Substitutions in a nanobody designed against a Luteibacter antibiotic biosynthesis monooxygenase

The starting design is a 117-residue nanobody (VHH) that sits with all three CDR loops against an antibiotic biosynthesis monooxygenase from Luteibacter, possibly a single domain of that protein. All structures and binding outcomes described here are computational predictions, not measurements. Residues are numbered sequentially along each chain, without an antibody numbering scheme.

Target: MARTFVVGVRLLAGSREEDVVERIRDALNIAREKGLMTRKDIYISRTEAGHILVIAELSSVRSIEAMDEDPDLQEAISRISGVAEAFPLHTLIEFSAARVTFEAIGP

Starting design: EVQLVESGGGLVQPGGSLRLSCAASGGIRSYYYIGWFRQAPGKEREFVAAISWSNGRTAYADSVKGRFTISADNSKNTAYLQMNSLKPEDTAVYYCAKILWGYPFDWGQGTLVTVSS

A model of the two together, with the target as the first chain:
């Protein structure tokens, strides 16, 4: 069963947003090539605090486990971890408001 | 064999304390959180606490804030959950899990905590 995942990503000090986004897209594209993501669009946005929000569709609940076991994805995720860090979504200040918006990061 | 092994559960009186351990048999990637979850009889598994393996950032469920403390010893590949001021409603099987991008996986077998007179 396909599953939407939503993740918050914080830039590490000295990192550029463009570089972080590129590494995230590279990892998700590898996952899609391996059948771990569906063909639906990947949505990447900027939060009010300057963090990155990623919304995408996994092929199944087991896709994360499969990513953890795949050497190409281990390397791709490691490249993200050198410039960014995932963080708990509920700590986003935007989610304490009744209505929230995020700035799309796109071409 | 299970990658994560919980220990430290037991029977404790209300107001008491317990310390749970979550020992990993292999290395934990720096970009994971390690989290504790619990499941009471007849209820869904719920989040308790998590810690970043890289920088020690923590998160807690509202129901345990101020009473529970999560910590990590990276040199021992072990996360700990210090549970103070325990209440009967804390009775549950406690599980630890790896967390990648907010998604928990590779659950341990669980350790039972019973808070009763």
């Amino acid at each position: 069963m396909a599953r939407t995942f939503v993740v918050g990503v914080r830039l590490l000090a000295g990192s550029r947003e463009e570089d972080v986004v590129e590494r995230i897209r590279d990892a998700l594209n590898i996952a899609r090539e391996k059948g771990l993501m569906t063909r639906k669009d990947i949505y990447i946005s900027r939060t009010e605090a300057g963090h990155i929000l990623v919304i995408a569709e996994l092929s199944s609940v087991r896709s994360i486990e499969a990513m953890d076991e795949d050497p190409d994805l281990q390397e791709a995720i490691s490249r993200i971890s050198g410039v960014a860090e995932a963080f708990p979504l509920h700590t986003l200040i935007e989610f304490s408001a009744a209505r929230v918006t995020f700035e799309a990061i796109g071409p | 064999e299970v990658q994560l092994v919980e220990s430290g559960g037991g029977l404790v009186q209300p107001g008491g304390s317990l310390r749970l351990s979550c020992a990993a048999s292999g290395g934990i990637r720096s970009y994971y959180y390690i989290g504790w979850f619990r499941q009471a009889p007849g209820k869904e598994r719920e989040f308790v606490a998590a810690i970043s393996w890289s920088n020690g950032r923590t998160a807690y469920a509202d129901s345990v804030k101020g009473r529970f403390t999560i910590s990590a010893d990276n040199s021992k590949n072990t996360a700990y959950l210090q549970m103070n001021s325990l209440k009967p409603e804390d009775t549950a099987v406690y599980y630890c899990a790896k967390i990648l991008w907010g998604y928990p996986f590779d659950w341990g077998q669980g350790t039972l905590v019973t808070v009763s007179s």

In CDR1, Arg29 and Tyr32 engage target Asp68, and Tyr31 lies against the helix bearing Ile77, Ser78 and Ser81. In CDR2, Asn55 and Arg57 meet target Glu85. In CDR3, Trp101 packs against target Phe5, Val7 and Ile80, while Leu100, Tyr103 and Phe105 gather around target Ile64. Each mutant is made from, and compared with, the current lead, initially this design.

1. With Tyr33→Ser/Trp101→Phe, modelled binding drops. Tyr33 in CDR1 grazes the target's Glu85–Pro88 loop, and Trp101 covers a hydrophobic patch. Both side chains shrink, but the mutant cannot be placed reliably on the target, so neither can be singled out.

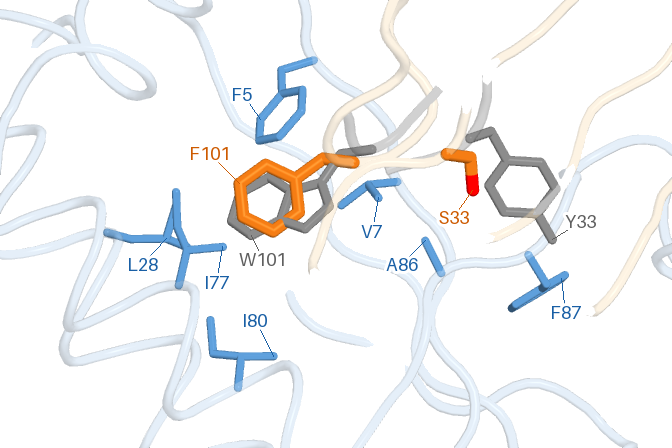
Tyr33→Ser/Trp101→Phe near target Phe5, Val7, Ile80 and Phe87, with old side chains gray, new ones orange and target residues blue. Here and below, any dashes link polar atoms that lie close in one sampled model; a bond that most other predictions lack is treated as absent in the text.

2. Tyr32→His/Trp101→Phe is predicted to bind worse. The substitutions put smaller rings in place of the tyrosine that hydrogen-bonds to target Asp68 and the tryptophan on Phe5 and Val7. No dependable binding geometry emerges to show what the new rings do.

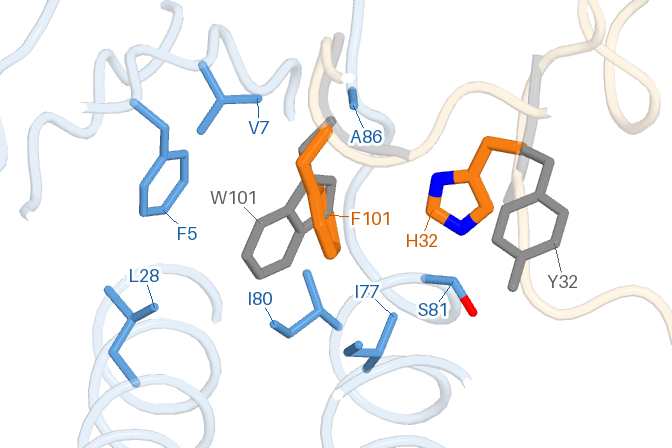
Tyr32→His/Trp101→Phe, overlaid on the lead's pose, near target Phe5, Val7 and Ile80.

3. Asn55→Thr/Tyr103→Asn is a predicted setback. In the lead, Asn55 hydrogen-bonds to target Glu85, and Tyr103 packs on Ile64 while bonding to the Val61 backbone. Asparagine lacks tyrosine's reach and surface, which may matter, but the mutant's placement is uncertain.

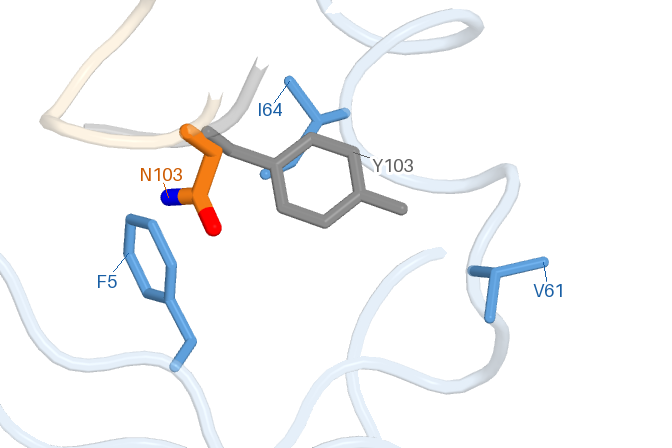
Tyr103→Asn near target Phe5, Val61 and Ile64.

4. The Tyr32→Leu/Ser54→Tyr mutant is expected to bind less avidly than the current lead. Leucine's side chain cannot hydrogen-bond to target Asp68, and tyrosine adds bulk in CDR2 where serine only brushes Glu85. Either could be responsible, as no convincing complex is obtained.

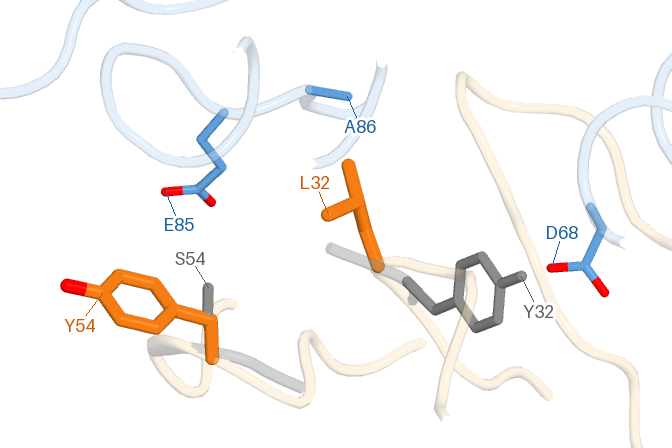
Tyr32→Leu/Ser54→Tyr, overlaid on the lead's pose, near target Asp68, Glu85 and Ala86.

5. Tyr31→Leu/Leu100→Ile produces looser predicted binding. It removes the ring lying along target Ile77, Ser78 and Ser81, and moves the branch point of the side chain touching Ile64. The pose is unresolved, though hydrophobic character alone seems insufficient for this pair of sites.

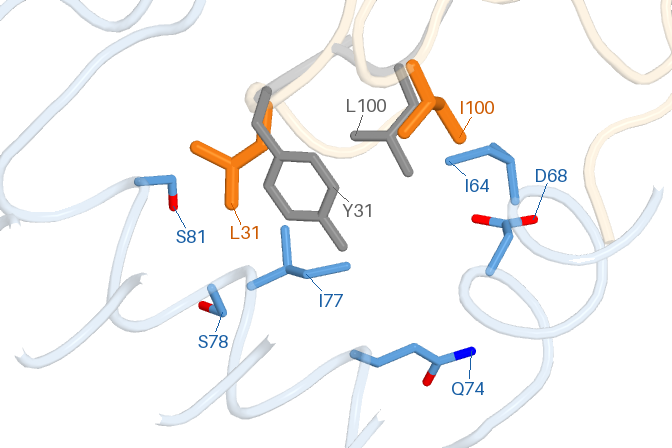
Tyr31→Leu/Leu100→Ile, overlaid on the lead's pose, near target Ile64, Ile77, Ser78 and Ser81.

6. After Tyr33→Lys/Leu100→Phe, the binder is expected to lose affinity. Lysine brings a charge toward a loop that is largely nonpolar apart from target Glu85, and phenylalanine might crowd Ile64. Without a trustworthy pose, both explanations remain conjecture.

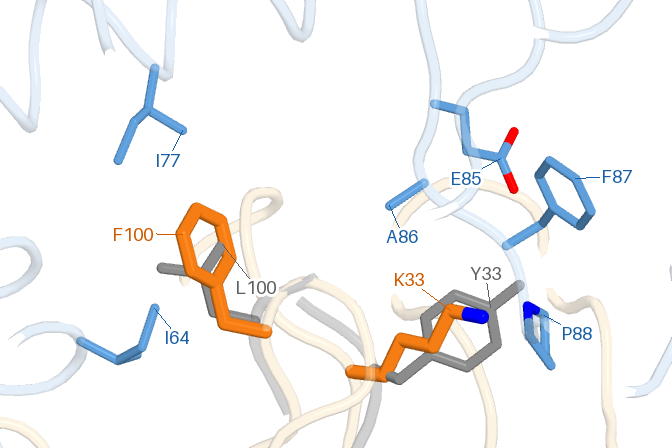
Tyr33→Lys/Leu100→Phe, overlaid on the lead's pose, near target Ile64, Glu85 and Phe87.

7. With Arg57→Asn, modelled binding holds about steady. Arg57 forms a salt bridge with target Glu85 but also presses against the like-charged Arg10. Asparagine keeps a hydrogen bond to Glu85 without that repulsion, while binder Tyr103 loses its bond to the Val61 backbone. These effects plausibly cancel, and the starting design remains the lead.

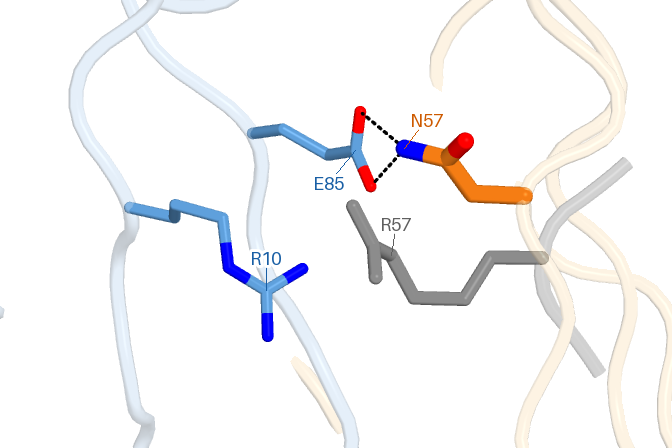
Arg57→Asn near target Arg10 and Glu85.

8. Ser54→Pro/Tyr103→Val weakens computed binding. Proline constrains the CDR2 backbone near target Glu85, and valine can neither repeat Tyr103's bond to Val61 nor offer as much surface to Ile64. The mutant's position is too uncertain to apportion the loss.

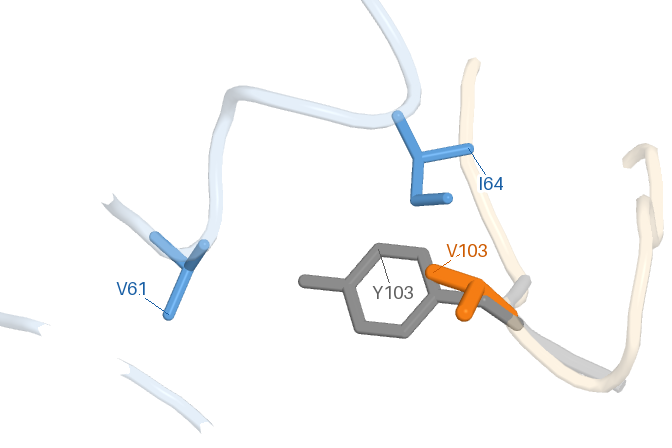
Tyr103→Val, overlaid on the lead's pose, near target Val61 and Ile64.

9. Tyr33→Leu/Trp101→Met is a setback in the prediction. Aliphatic side chains replace the rings beside the target's Glu85–Pro88 loop and on Phe5, Val7 and Ile80. Flexible methionine may fill that patch poorly, although no reliable complex is available to check.

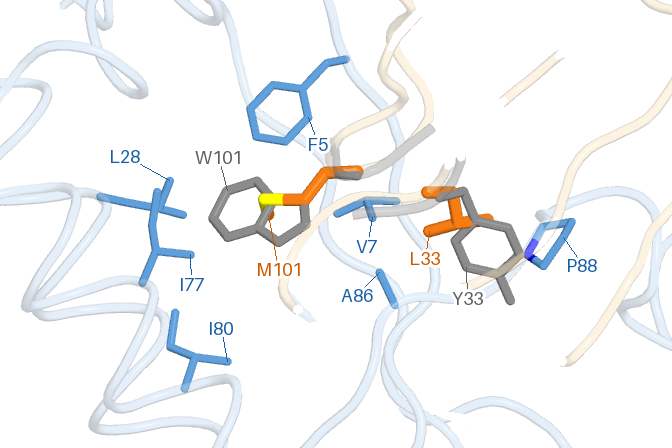
Tyr33→Leu/Trp101→Met, overlaid on the lead's pose, near target Phe5, Val7, Ile80 and Pro88.

10. The Tyr33→Arg/Phe105→Lys mutant is predicted to bind less tightly than the current lead. Phe105 rests on target Ile64, Glu65 and Asp68, and Tyr33 lies near Glu85, so both new positive charges have acids nearby. Yet the mutant finds no well-defined pose, suggesting that charge matching does not make up for the lost rings.

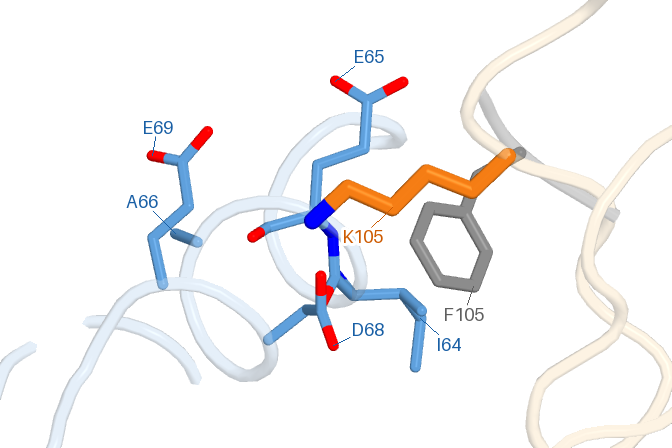
Phe105→Lys, overlaid on the lead's pose, near target Ile64, Glu65 and Asp68.

11. Tyr32→His/Arg57→Asn produces tighter predicted binding and becomes the current lead. His32 keeps the hydrogen bond to target Asp68, while Asn57 avoids Arg10 and only skims Glu85. Binder Lys98 takes over the Asp68 salt bridge from Arg29, which now hydrogen-bonds to target Gln74. Since Arg57→Asn alone is neutral, the gain points to His32, at least in combination with Asn57.

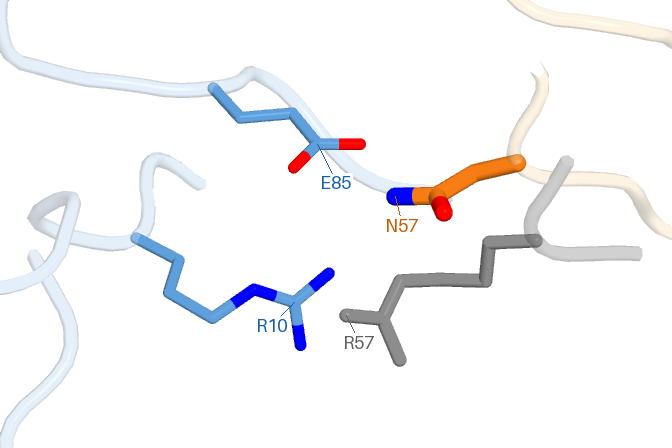
Arg57→Asn near target Arg10 and Glu85.

12. After Trp101→Phe, the binder is predicted to gain affinity, and the substitution is kept. Tryptophan in the current lead touches target Phe5, Val7, Met67 and Ile77. Phenylalanine retains Val7 and Ile77, and binder Leu100 gains packing against Asp68, so the smaller ring may let CDR3 settle better. This design differs from mutant 2 only by Asn57, showing how strongly a predicted outcome can depend on the rest of the binder.

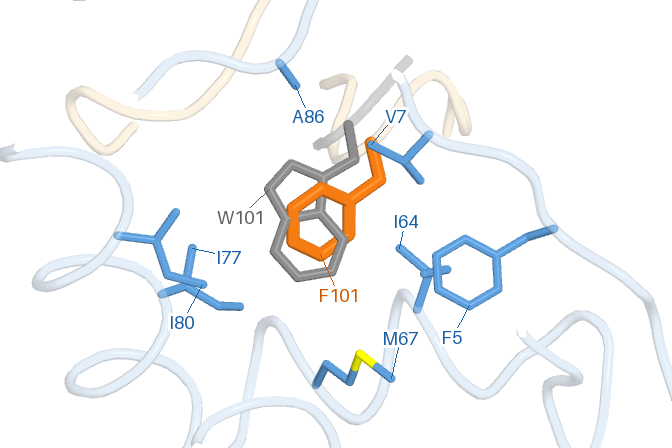
Trp101→Phe near target Phe5, Val7, Met67 and Ile77.

13. With Arg29→Lys/Tyr33→Thr, modelled binding rises sharply, and both are carried forward. Lys29 packs on target Gln74 without arginine's hydrogen bond. Thr33 trades the hydrogen bonds that Tyr33 has by now formed with Glu85 and the Ala86 backbone for packing on Phe87. Binder Tyr31 leaves Ser81, packs on Gln74 and hydrogen-bonds to Asp68, against which His32 now also packs, while Lys98 and Leu100 let go of that aspartate. A better-seated CDR1 may explain the gain, but the two substitutions are not separated.

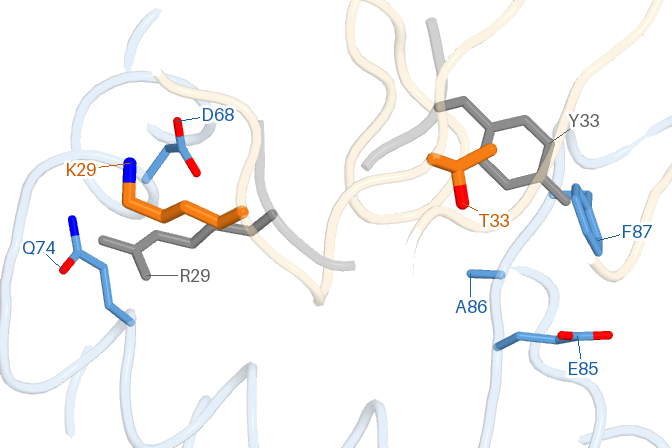
Arg29→Lys/Tyr33→Thr near target Asp68, Gln74, Glu85 and Phe87.

14. Tyr103→Ser/Phe105→Tyr is predicted to bind far worse. In the current lead, Tyr103 packs on the target strand at Phe5 and Val6 and bonds to the Val6 backbone, whereas Ser103 touches Ile64 instead. Tyr105 keeps phenylalanine's contacts and adds a hydrogen bond to Asp68. The binder shifts, regaining the Lys98 salt bridge but parting Lys29 from Gln74, Thr33 from Phe87 and framework Phe47 from target Thr91. Losing the strand contact is a plausible cause, though Tyr105 may contribute.

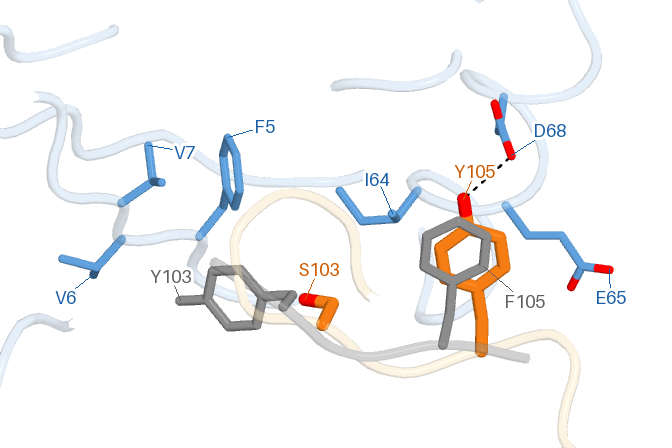
Tyr103→Ser/Phe105→Tyr near target Phe5, Val6, Ile64 and Asp68.

15. Asn55→Lys/Phe101→Ile is a large predicted setback. Asn55 sits lightly against target Leu12 and Glu85, and Phe101 now nestles among Val7, Ile64, Met67 and Ile77. The mutant docks differently: Lys55 pairs with Glu65, and Ile101 packs on Phe5 and Ile64, its backbone bonding to Asp68. These new contacts apparently cannot compensate for the original arrangement.

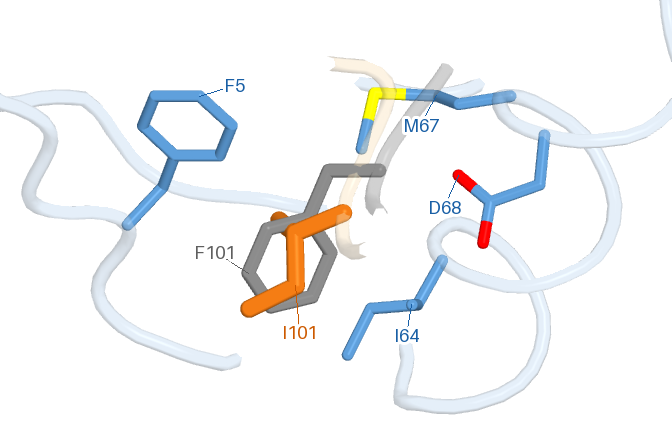
Phe101→Ile near target Phe5, Ile64, Met67 and Asp68, with the lead overlaid on the mutant's pose.

16. The Lys29→Arg/Tyr103→Trp mutant is expected to bind much less avidly than the current lead. It adopts another pose, in which Arg29 has no stable partner in place of target Gln74. Trp103 leaves Phe5 and Val6 for Val9, Ile77, Ile80, Ser81, Glu85 and Ala86. Arg29 is compatible with earlier leads, which casts suspicion on the bulkier, hydroxyl-free tryptophan without proving it responsible.

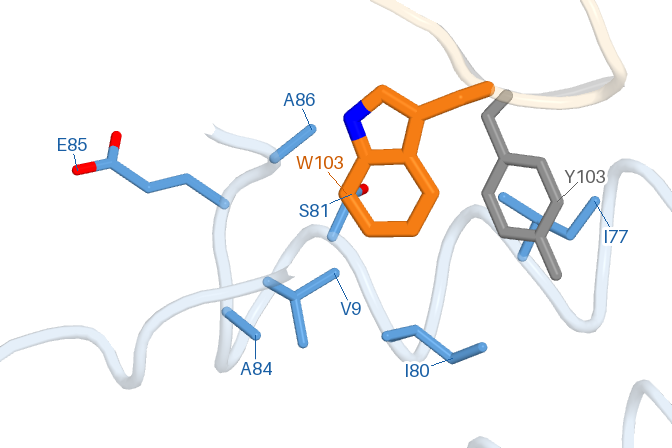
Tyr103→Trp near target Val9, Ile77, Ile80 and Glu85, with the lead overlaid on the mutant's pose.

17. Gly102→Glu produces much looser predicted binding. Gly102 in CDR3 just touches target Ala86, Phe87 and Pro88, and glutamate brushes Phe87, Pro88 and Leu89 with no charged partner. Binder Lys98 and Leu100 return to Asp68, but Tyr31 loses Asp68 and Gln74, and Lys29 also loses Gln74. A charge beside this nonpolar loop, or the loss of glycine's flexibility, probably unseats the binder enough to disturb CDR1.

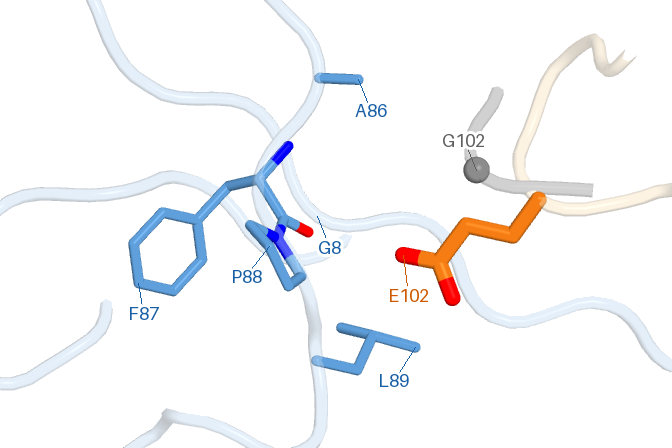
Gly102→Glu near target Ala86, Phe87, Pro88 and Leu89.

18. After Ser30→Pro/Ser52→Asn, the binder is expected to gain affinity, and both are kept. In CDR2, Ser52 only grazes target Glu85 and Phe87, whereas the longer Asn52 hydrogen-bonds to Glu85. Position 30 has no lasting target contact either way, and neighbouring Lys29 loses its packing on Gln74. The new bond is the visible explanation, but proline may also help by stiffening CDR1.

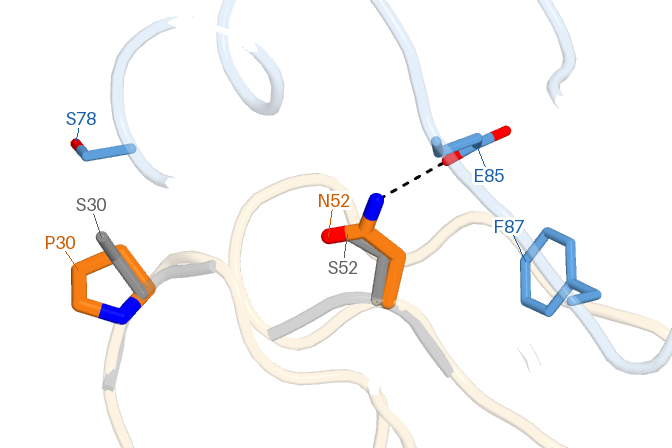
Ser30→Pro/Ser52→Asn near target Ser78, Glu85 and Phe87.

Mutant 18 is the best design overall, with a confidently modelled interface and far better predicted binding than the start. It carries Arg29→Lys/Ser30→Pro/Tyr32→His/Tyr33→Thr/Ser52→Asn/Arg57→Asn/Trp101→Phe.

Final design: EVQLVESGGGLVQPGGSLRLSCAASGGIKPYHTIGWFRQAPGKEREFVAAINWSNGNTAYADSVKGRFTISADNSKNTAYLQMNSLKPEDTAVYYCAKILFGYPFDWGQGTLVTVSS

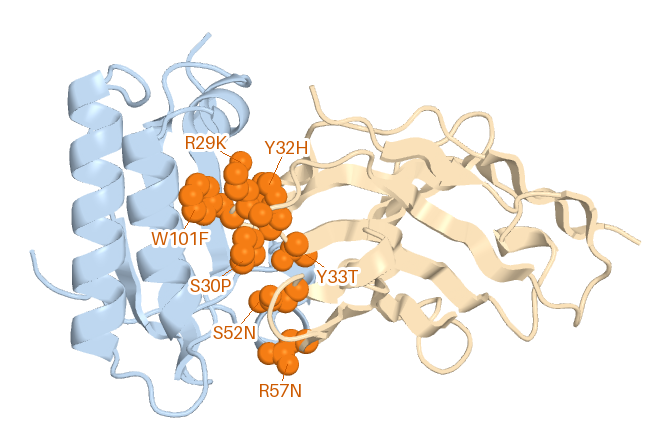
The final complex, with the target pale blue, the binder pale orange and side chains that differ from the start as orange spheres.

On this target, the predictions favor a hydrophobic CDR3 of well-matched size. Phe101 fits among target Val7, Ile64, Met67 and Ile77, supported by Leu100 and Phe105, while Tyr103 supplies a ring for Phe5 and a hydrogen bond to the Val6 backbone. Target Phe87, Pro88, His90 and Thr91 offer a further packing surface, covered by compact Thr33, Ala50, Ala59 and Ile99 together with framework Phe47.

At the target's acids, the predictions favor neutral hydrogen-bond donors: Tyr31 and His32 for Asp68, with Tyr31 also lying along Gln74, Ile77 and Ser78, and Asn52, Asn55 and Asn57 for Glu85. Salt bridges are a poor guide, since the one from binder Lys98 to Asp68 appears in both improved and much poorer mutants. Binder Asp106 remains near the like-charged Glu65 and Asp68, and its replacement is untested.

The clearest thing to avoid is glutamate in place of Gly102. The predictions also disfavor replacing Tyr103, putting aliphatic residues at 101, and placing long positive side chains at 33, 55 or 105, although each of these is seen only alongside a second substitution.